Minibinder substitutions against a DinB family protein

Arginine was the signature residue of this site, recurring across a mostly helical face of the target, a DinB family protein from an Acidimicrobiales bacterium. The starting binder was a 69-residue minibinder. Nothing was tested at the bench, so every structure and every effect on binding here is a model's prediction.

Target sequence: MSDRYSKLAPRDLVITMRSLSRRFDEALGPVRSDPERFARRDELIDGASLTGHVEGLARHLGLLEQEIFKLTSEGDPVINGEALASTPPPAAVDRSIGLDAAQAALAASADAIGTRLDGVSSEQWSFRAPASNGIKVMLADVAQHAARVGAEGLRETQRLIDRI

Starting binder sequence: MSAKLRKEMREQLQVYLDVYIGKLDVKEDPASILKTFNKYAKEVRKESPDLADEYERKAKEAYEAAARR

Structure prediction before any mutation:
């Protein structure tokens, strides 16, 4: 509930989300331009690969995009509690889409979240809905979680890149 | 200072820095978030001058990088 993102104004959350596309492109650019590092994108470091990590972020932000859309467009939404978790559900083994597609999906969801949040009223920010686990959440809390997932995900991406 | 407190201060500075970078990227006036960042960095400096120095340097680097774009 209370975390470092709760002190941010709604506009700051929008900016955080809208900045992710460029910042991920900047972080991943050196990987794409160096064939030896690109070849290592699927190597496991502490149980996770760069590709797998970015795929997980894309799935998590995609879930959050769906829930933010529901919170801003439906009268009586029920929020998928998986979106509120600290980490995404694991992907199926045969479901990797690769680093480029994962980054594109991540960027699309981050941009869509930012655009949607930019359009909400102050009253919508306090709108509360039940999650699937019965706990009520506000749109503001979900938006803060999306910003946290994105920004912390970027830092972890950078750490993984430094190790390949 | 405890390792937990230092981590909390670092993470809060990082959140403000992320917003600052974002505003520079979209060429929006960063004055409000920079004021918030500087106010908090002043409090951090009371406990850890090196951590405040590190993040003030990161903010300067972010400004310079945005100017090159």
């Amino acid at each position: 509930m209370s975390d470092r993102y709760s002190k941010l104004a709604p506009r700051d959350l929008v900016i955080t989300m809208r900045s992710l596309s460029r910042r991920f492109d900047e972080a991943l650019g050196p990987v794409r331009s160096d064939p030896e590092r690109f070849a290592r994108r699927d190597e496991l470091i502490d149980g996770a690969s760069l590709t797998g990590h970015v795929e997980g972020l894309a799935r998590h932000l995609g879930l959050l995009e769906q829930e933010i859309f529901k919170l801003t467009s439906e009268g009586d939404p029920v929020i998928n509690g998986e979106a509120l978790a600290s980490t995404p559900p694991p992907a199926a083994v045969d479901r990797s889409i690769g680093l480029d597609a994962a980054q594109a999906a991540l960027a699309a969801s981050a941009d869509a979240i930012g655009t949607r949040l930019d359009g909400v009223s102050s009253e919508q920010w306090s709108f509360r809905a039940p999650a699937s686990n019965g706990i009520k959440v506000m749109l503001a809390d979900v938006a803060q979680h999306a910003a946290r997932v994105g920004a912390e995900g970027l830092r972890e991406t950078q750490r993984l890149i430094d190790r390949i | 200072m405890s390792a937990k407190l230092r981590k909390e201060m670092r993470e809060q500075l990082q959140v403000y820095l992320d917003v600052y970078i974002g505003k520079l990227d979209v060429k929006e006036d960063p004055a409000s978030i920079l004021k918030t960042f500087n106010k908090y960095a002043k409090e951090v400096r009371k406990e850890s001058p090196d951590l405040a120095d590190e993040y003030e340097r990161k903010a300067k680097e972010a400004y310079e990088a945005a100017a090159r774009r």

The starting binder met the site mainly with its first helix. Binder E11 and Q12 engaged target R4, while binder V15, Y16 and V19 gathered around target L8. Farther along, binder D18 paired with target R23 and R155, binder K23 with target D12, and binder D25 with target R22. Each candidate was made from the running best, initially this design, and compared with it.

Candidate 1. By the model's reckoning, the E28D variant was a weaker binder than the running best. Binder E28, in the loop after the first helix, had formed a salt bridge with target R11. The shorter aspartate kept that bridge and also rested against target I15, so the contacts did not explain the decline. The substitution was dropped.

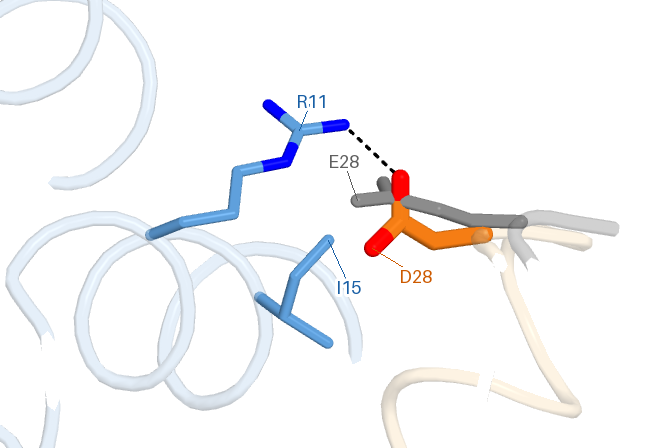
E28D beside target R11 and I15, with the old side chain in gray, the new one in orange and target residues in blue. The close-ups each come from a single predicted structure, whose polar contacts are dashed; only those that persist from model to model count as bonds in the text.

Candidate 2. The predicted effect of Q12L was to reduce target engagement. Binder Q12, in the first helix, had lain against target R4 and hydrogen-bonded to its backbone. Leucine, branched and nonpolar, could not make that bond and only grazed R4. Looser contact with this arginine was the likely cost, and glutamine stayed.

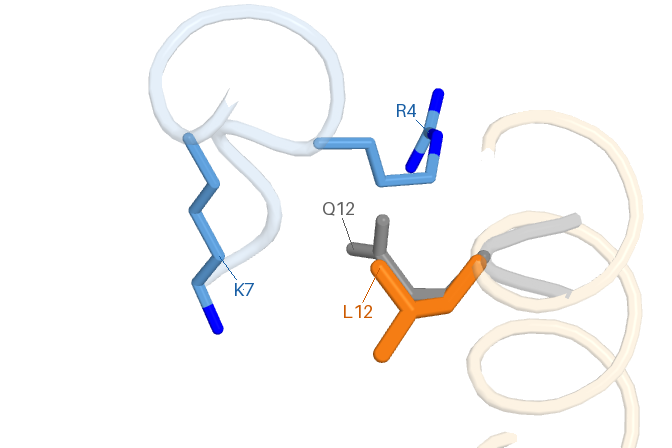
Q12L with target R4 and K7.

Candidate 3. D25Y rendered the binder more potent at binding the target in the prediction. The aspartate, near the end of the first helix, had leaned on target R22 and formed a salt bridge with it. Tyrosine hydrogen-bonded to R22 through its own backbone, lay against target R23 and E26, and hydrogen-bonded to E26. Binder V26 also settled onto target I15 and S19, and binder E28 onto target R11. Binder D18 lost its bridge to target R23, but binder R69 no longer sat near the like-charged target R22. Broader contact from a ring with a polar tip probably outweighed the lost charge pairs. This became the running best.

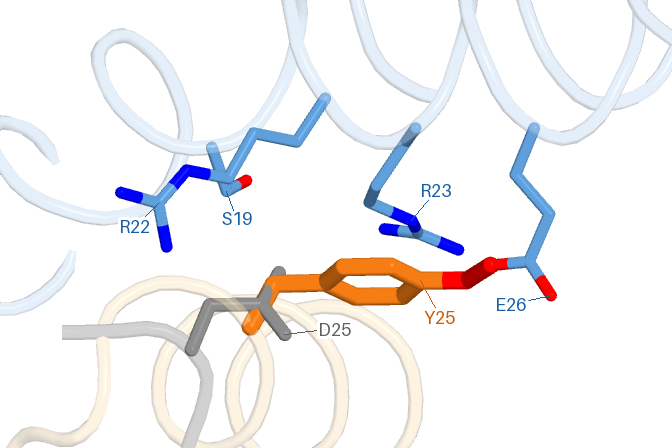
D25Y with target S19, R22, R23 and E26.

Candidate 4. Relative to the running best, V26A greatly weakened the modelled association with the target. Binder V26, at the end of the first helix, had covered target I15 and S19, whereas alanine reached only I15. Binder V15 also drew away from target L8, and binder E28 stopped resting on target R11. A lone methyl group seemed too small to seat this end of the helix, and valine was retained.

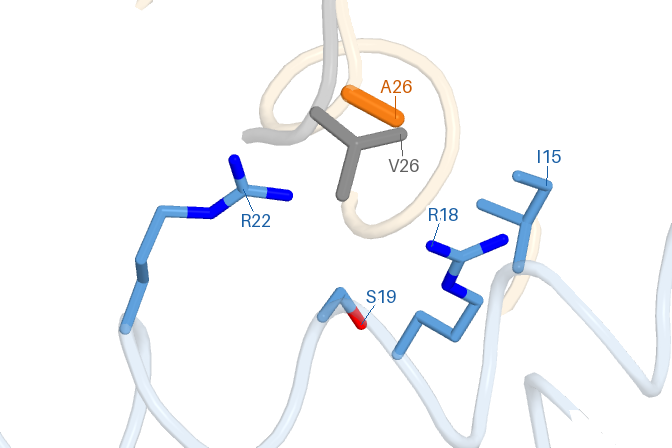
V26A with target I15, R18, S19 and R22.

Candidate 5. The model rated the E28R variant about as good a binder as the running best. Binder E28 had touched target R11 and I15 and paired with the charge of R11, while arginine found no lasting partner. Elsewhere, gains and losses were mixed. For example, binder D18 regained its bridge to target R23, while binder E11 lost its bridge to target R4. The loop's salt bridge therefore appeared dispensable, although with no gain E28 stayed.

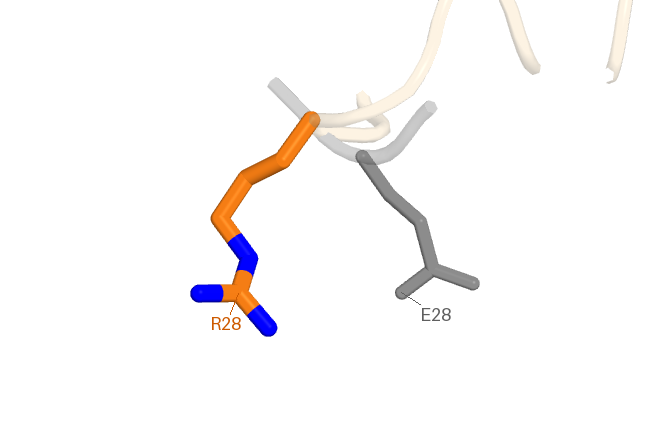
E28R, with the old binder laid onto the new pose and no target residue near enough to draw.

Candidate 6. With D18I, computed target engagement fell sharply. Binder D18, in the first helix, had been in only light contact with target R23, A151 and R155, and the isoleucine variant could not be placed reliably on the target. A bulky, nonpolar branch may have been ill suited to a spot flanked by arginines, but there were no trustworthy contacts to confirm this. It was discarded.

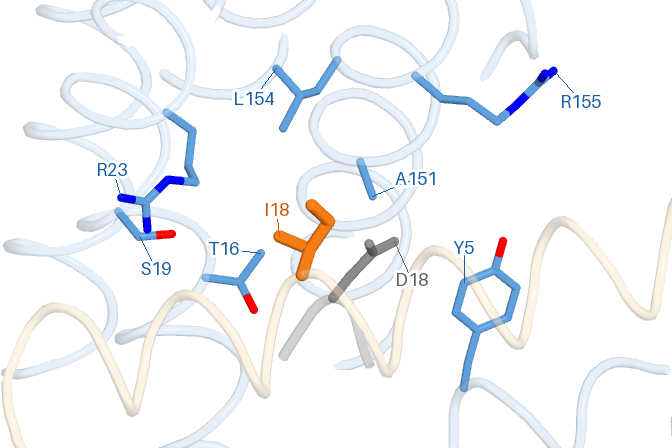
D18I with target Y5, T16, S19, R23, A151, L154 and R155.

Candidate 7. E28L was predicted to render the binder far less potent at binding the target. The loop glutamate's contacts with target R11 and I15 gave way to a complex whose arrangement was uncertain. Losing the salt bridge was not a sufficient explanation, because arginine had lost it without penalty. A hydrophobic side chain may have been unwelcome in this loop, and E28 was kept.

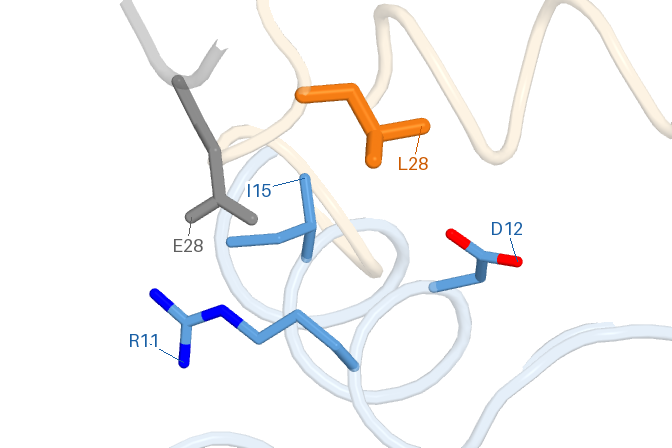
E28L laid onto the earlier design's pose, with target R11, D12 and I15.

Candidate 8. V19P severely weakened the predicted association relative to the running best. Binder V19 had nestled against target L8 and D12, and with proline the model found no convincing binding mode. Proline lacks the backbone NH needed for helical hydrogen bonding, so it probably distorted the helix that carried most of the interface. Valine remained.

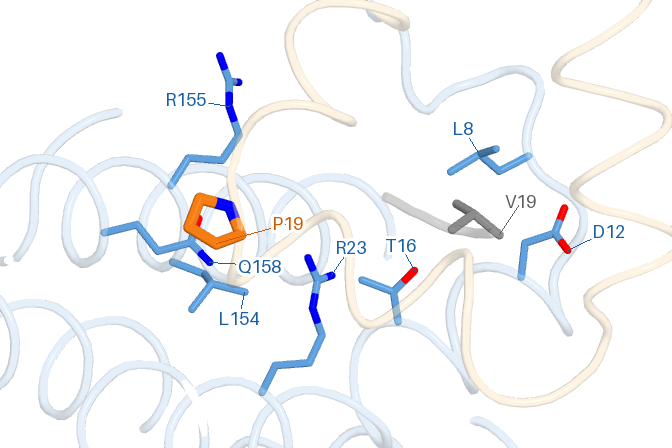
V19P laid onto the earlier design's pose, with target L8, D12, T16, R23, L154, R155 and Q158.

Candidate 9. By the model's estimate, the E8D variant bound about as well as the running best. Binder E8, early in the first helix, had made no persistent target contact, and aspartate formed a salt bridge with target R4. That arginine was already paired with binder E11, so another acid at the rim may have had little to add. The substitution was not adopted.

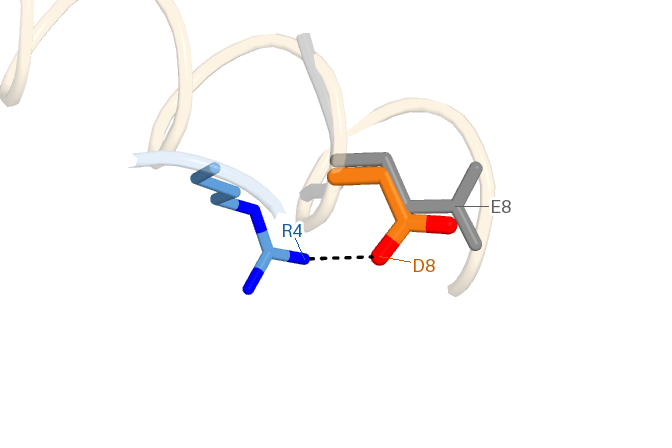
E8D with target R4.

Candidate 10. Predicted target engagement with Q14E was comparable to that of the running best. Glutamine and glutamate at this first-helix position both rested against target R155, and the new charge produced no salt bridge there. Binder D18 gained a bridge to target R23, while binder E28 eased off target R11. The similar shapes of the two side chains seemed to matter more than their charge, and Q14 stayed.

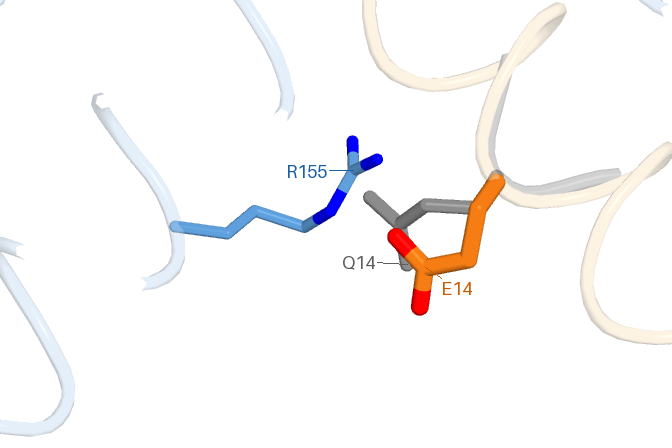
Q14E with target R155.

Candidate 11. In the model, K23R rendered the binder less potent at binding the target. Binder K23, in the first helix, had lain against target D12 and I15 and formed a salt bridge with D12. Arginine kept the bridge and the I15 contact but no longer packed closely on D12. Binder Y25 and V26 gained contact with target R22 and R18, respectively, and binder E28 eased off target R11. These small shifts did not clearly account for the loss. The substitution was set aside.

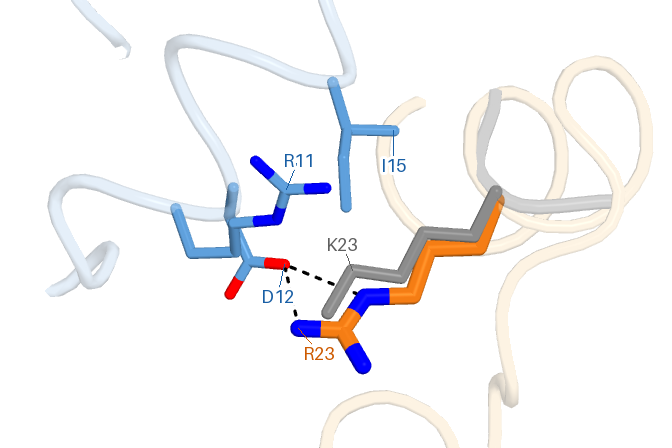
K23R with target R11, D12 and I15.

Candidate 12. Relative to the running best, K23Y strengthened the computed association with the target. Tyrosine replaced the lysine's salt bridge to target D12 with a hydrogen bond, kept the packing against D12 and I15, and extended it to target R11. Binder V26 and E28 shifted as they had with K23R, which pointed to the tyrosine itself as the source of the gain. Its ring probably covered this patch better while its hydroxyl still satisfied the aspartate. The running best now carried D25Y + K23Y.

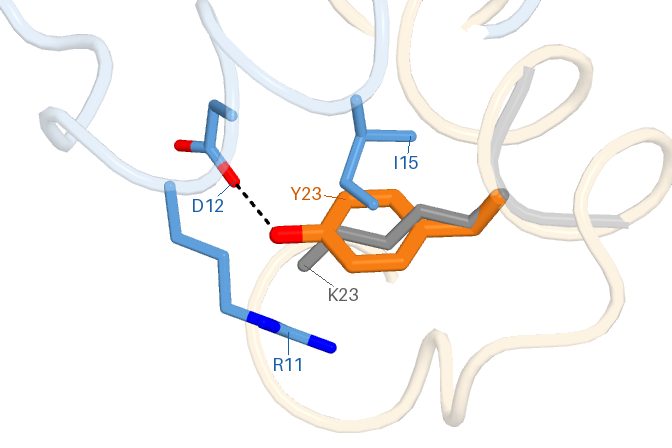
K23Y with target R11, D12 and I15.

Candidate 13. The Q12M variant was predicted to be as good a binder as the running best. Methionine gave up the glutamine's hydrogen bond to the backbone of target R4, but lay along both target R4 and K7. Set beside Q12L, this suggested that a long, flexible side chain maintaining contact with R4 mattered more than the bond itself. Q12 was retained.

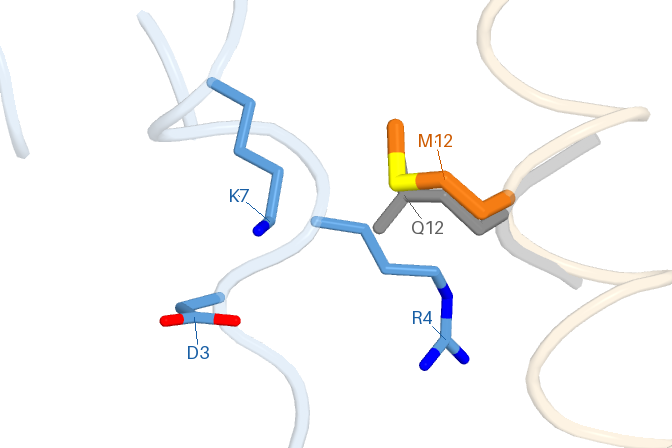
Q12M with target D3, R4 and K7.

Candidate 14. D18N left modelled target engagement about level with the running best. In that design, binder D18 had a backbone hydrogen bond to target R23 and a salt bridge with target R155. Asparagine preserved the hydrogen bond and lost the bridge. Given the isoleucine result, small size and polarity appeared more important here than charge. D18 stayed.

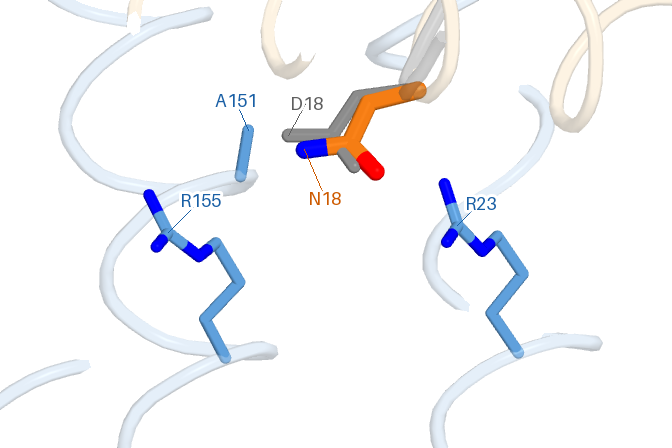
D18N with target R23, A151 and R155.

Candidate 15. I33K rendered the binder much less potent at binding the target, according to the model. Binder I33, in the second helix, had only brushed target L8 and D12, and lysine formed a salt bridge with D12. However, binder Q12 and D18 lost their hydrogen bonds to target R4 and R23, and binder Y16 left target L8. Despite some new contacts, binder K27 also came near the like-charged target R22. The isoleucine probably helped hold the binder's helices in position, and it was kept.

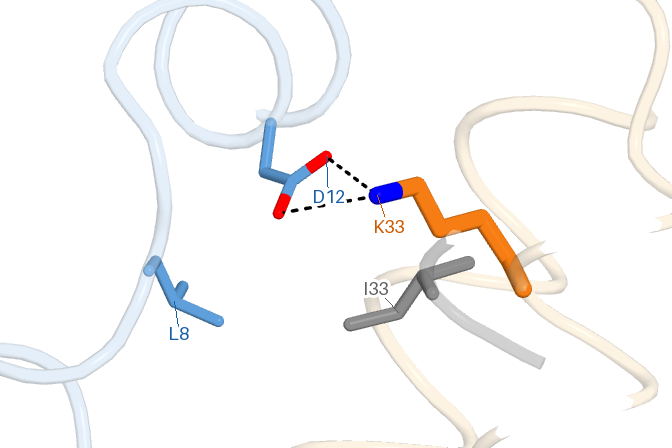
I33K with target L8 and D12.

Candidate 16. V26E did not appreciably alter the predicted association with the target. Glutamate at binder position 26 preserved the valine's contacts with target I15, R18 and S19, and added a salt bridge with target R22. Unlike alanine, it apparently had enough bulk to fill the space, while the cost of shedding water may have offset the charge pair. Valine was retained.

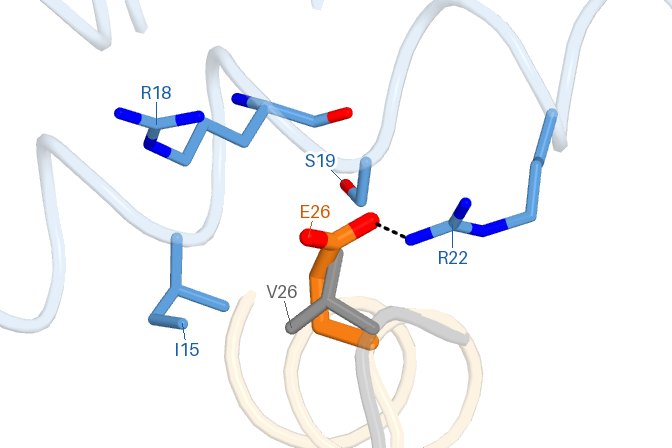
V26E with target I15, R18, S19 and R22.

Candidate 17. By the model's reckoning, the G22S variant bound on a par with the running best. Binder G22, in the first helix, had only skimmed target I15, S19 and R23. Serine fitted against I15 and hydrogen-bonded to S19 and R23. There was evidently room for a small polar group, but its bonds may merely have replaced ones to water. It was not carried forward.

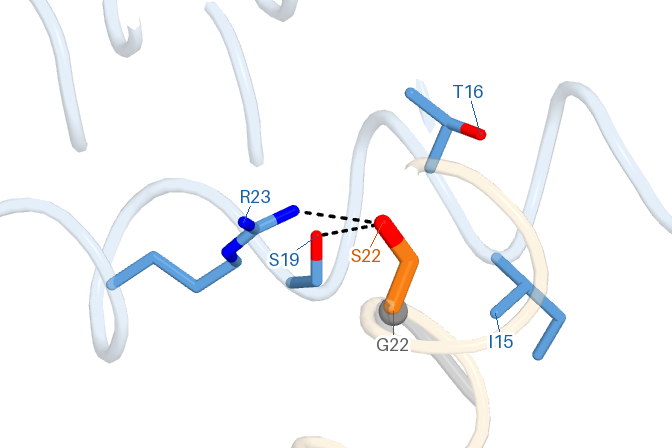
G22S with target I15, T16, S19 and R23.

The best design overall was candidate 12, carrying D25Y + K23Y. It was predicted to bind far better than the starting design, and its interface was modelled with confidence.

Final binder sequence: MSAKLRKEMREQLQVYLDVYIGYLYVKEDPASILKTFNKYAKEVRKESPDLADEYERKAKEAYEAAARR

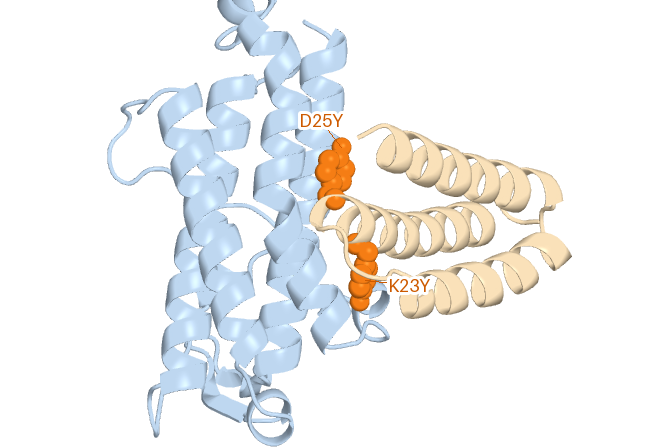
The whole final complex, with the target in pale blue, the binder in pale orange and the side chains changed by D25Y + K23Y as orange spheres.

Against this target, the predictions favored an unbroken first helix with tyrosines at binder positions 23 and 25. Binder Y23 covered target R11, D12 and I15, and binder Y25 engaged target R22, R23 and E26, each combining broad packing with hydrogen bonding. Binder position 26 needed more bulk than alanine over target I15 and S19, and valine or glutamate served. Position 18 suited a small polar residue, aspartate or asparagine, and position 12 a long, flexible one, glutamine or methionine, against target R4. Binder E11, V15, Y16 and V19 completed the contact with target R4, Y5, L8 and D12, although of these only V19 was varied.

The predictions strongly disfavored proline at binder position 19, isoleucine at 18, alanine at 26, leucine at 28 and lysine in place of the second helix's I33. Leucine at 12, arginine at 23 and aspartate at 28 carried smaller penalties. Although the site was rich in arginine, new salt bridges from binder positions 8 and 26 brought no predicted gain. The improvements came where a charged side chain gave way to a tyrosine that covered more of the target and still made a polar contact.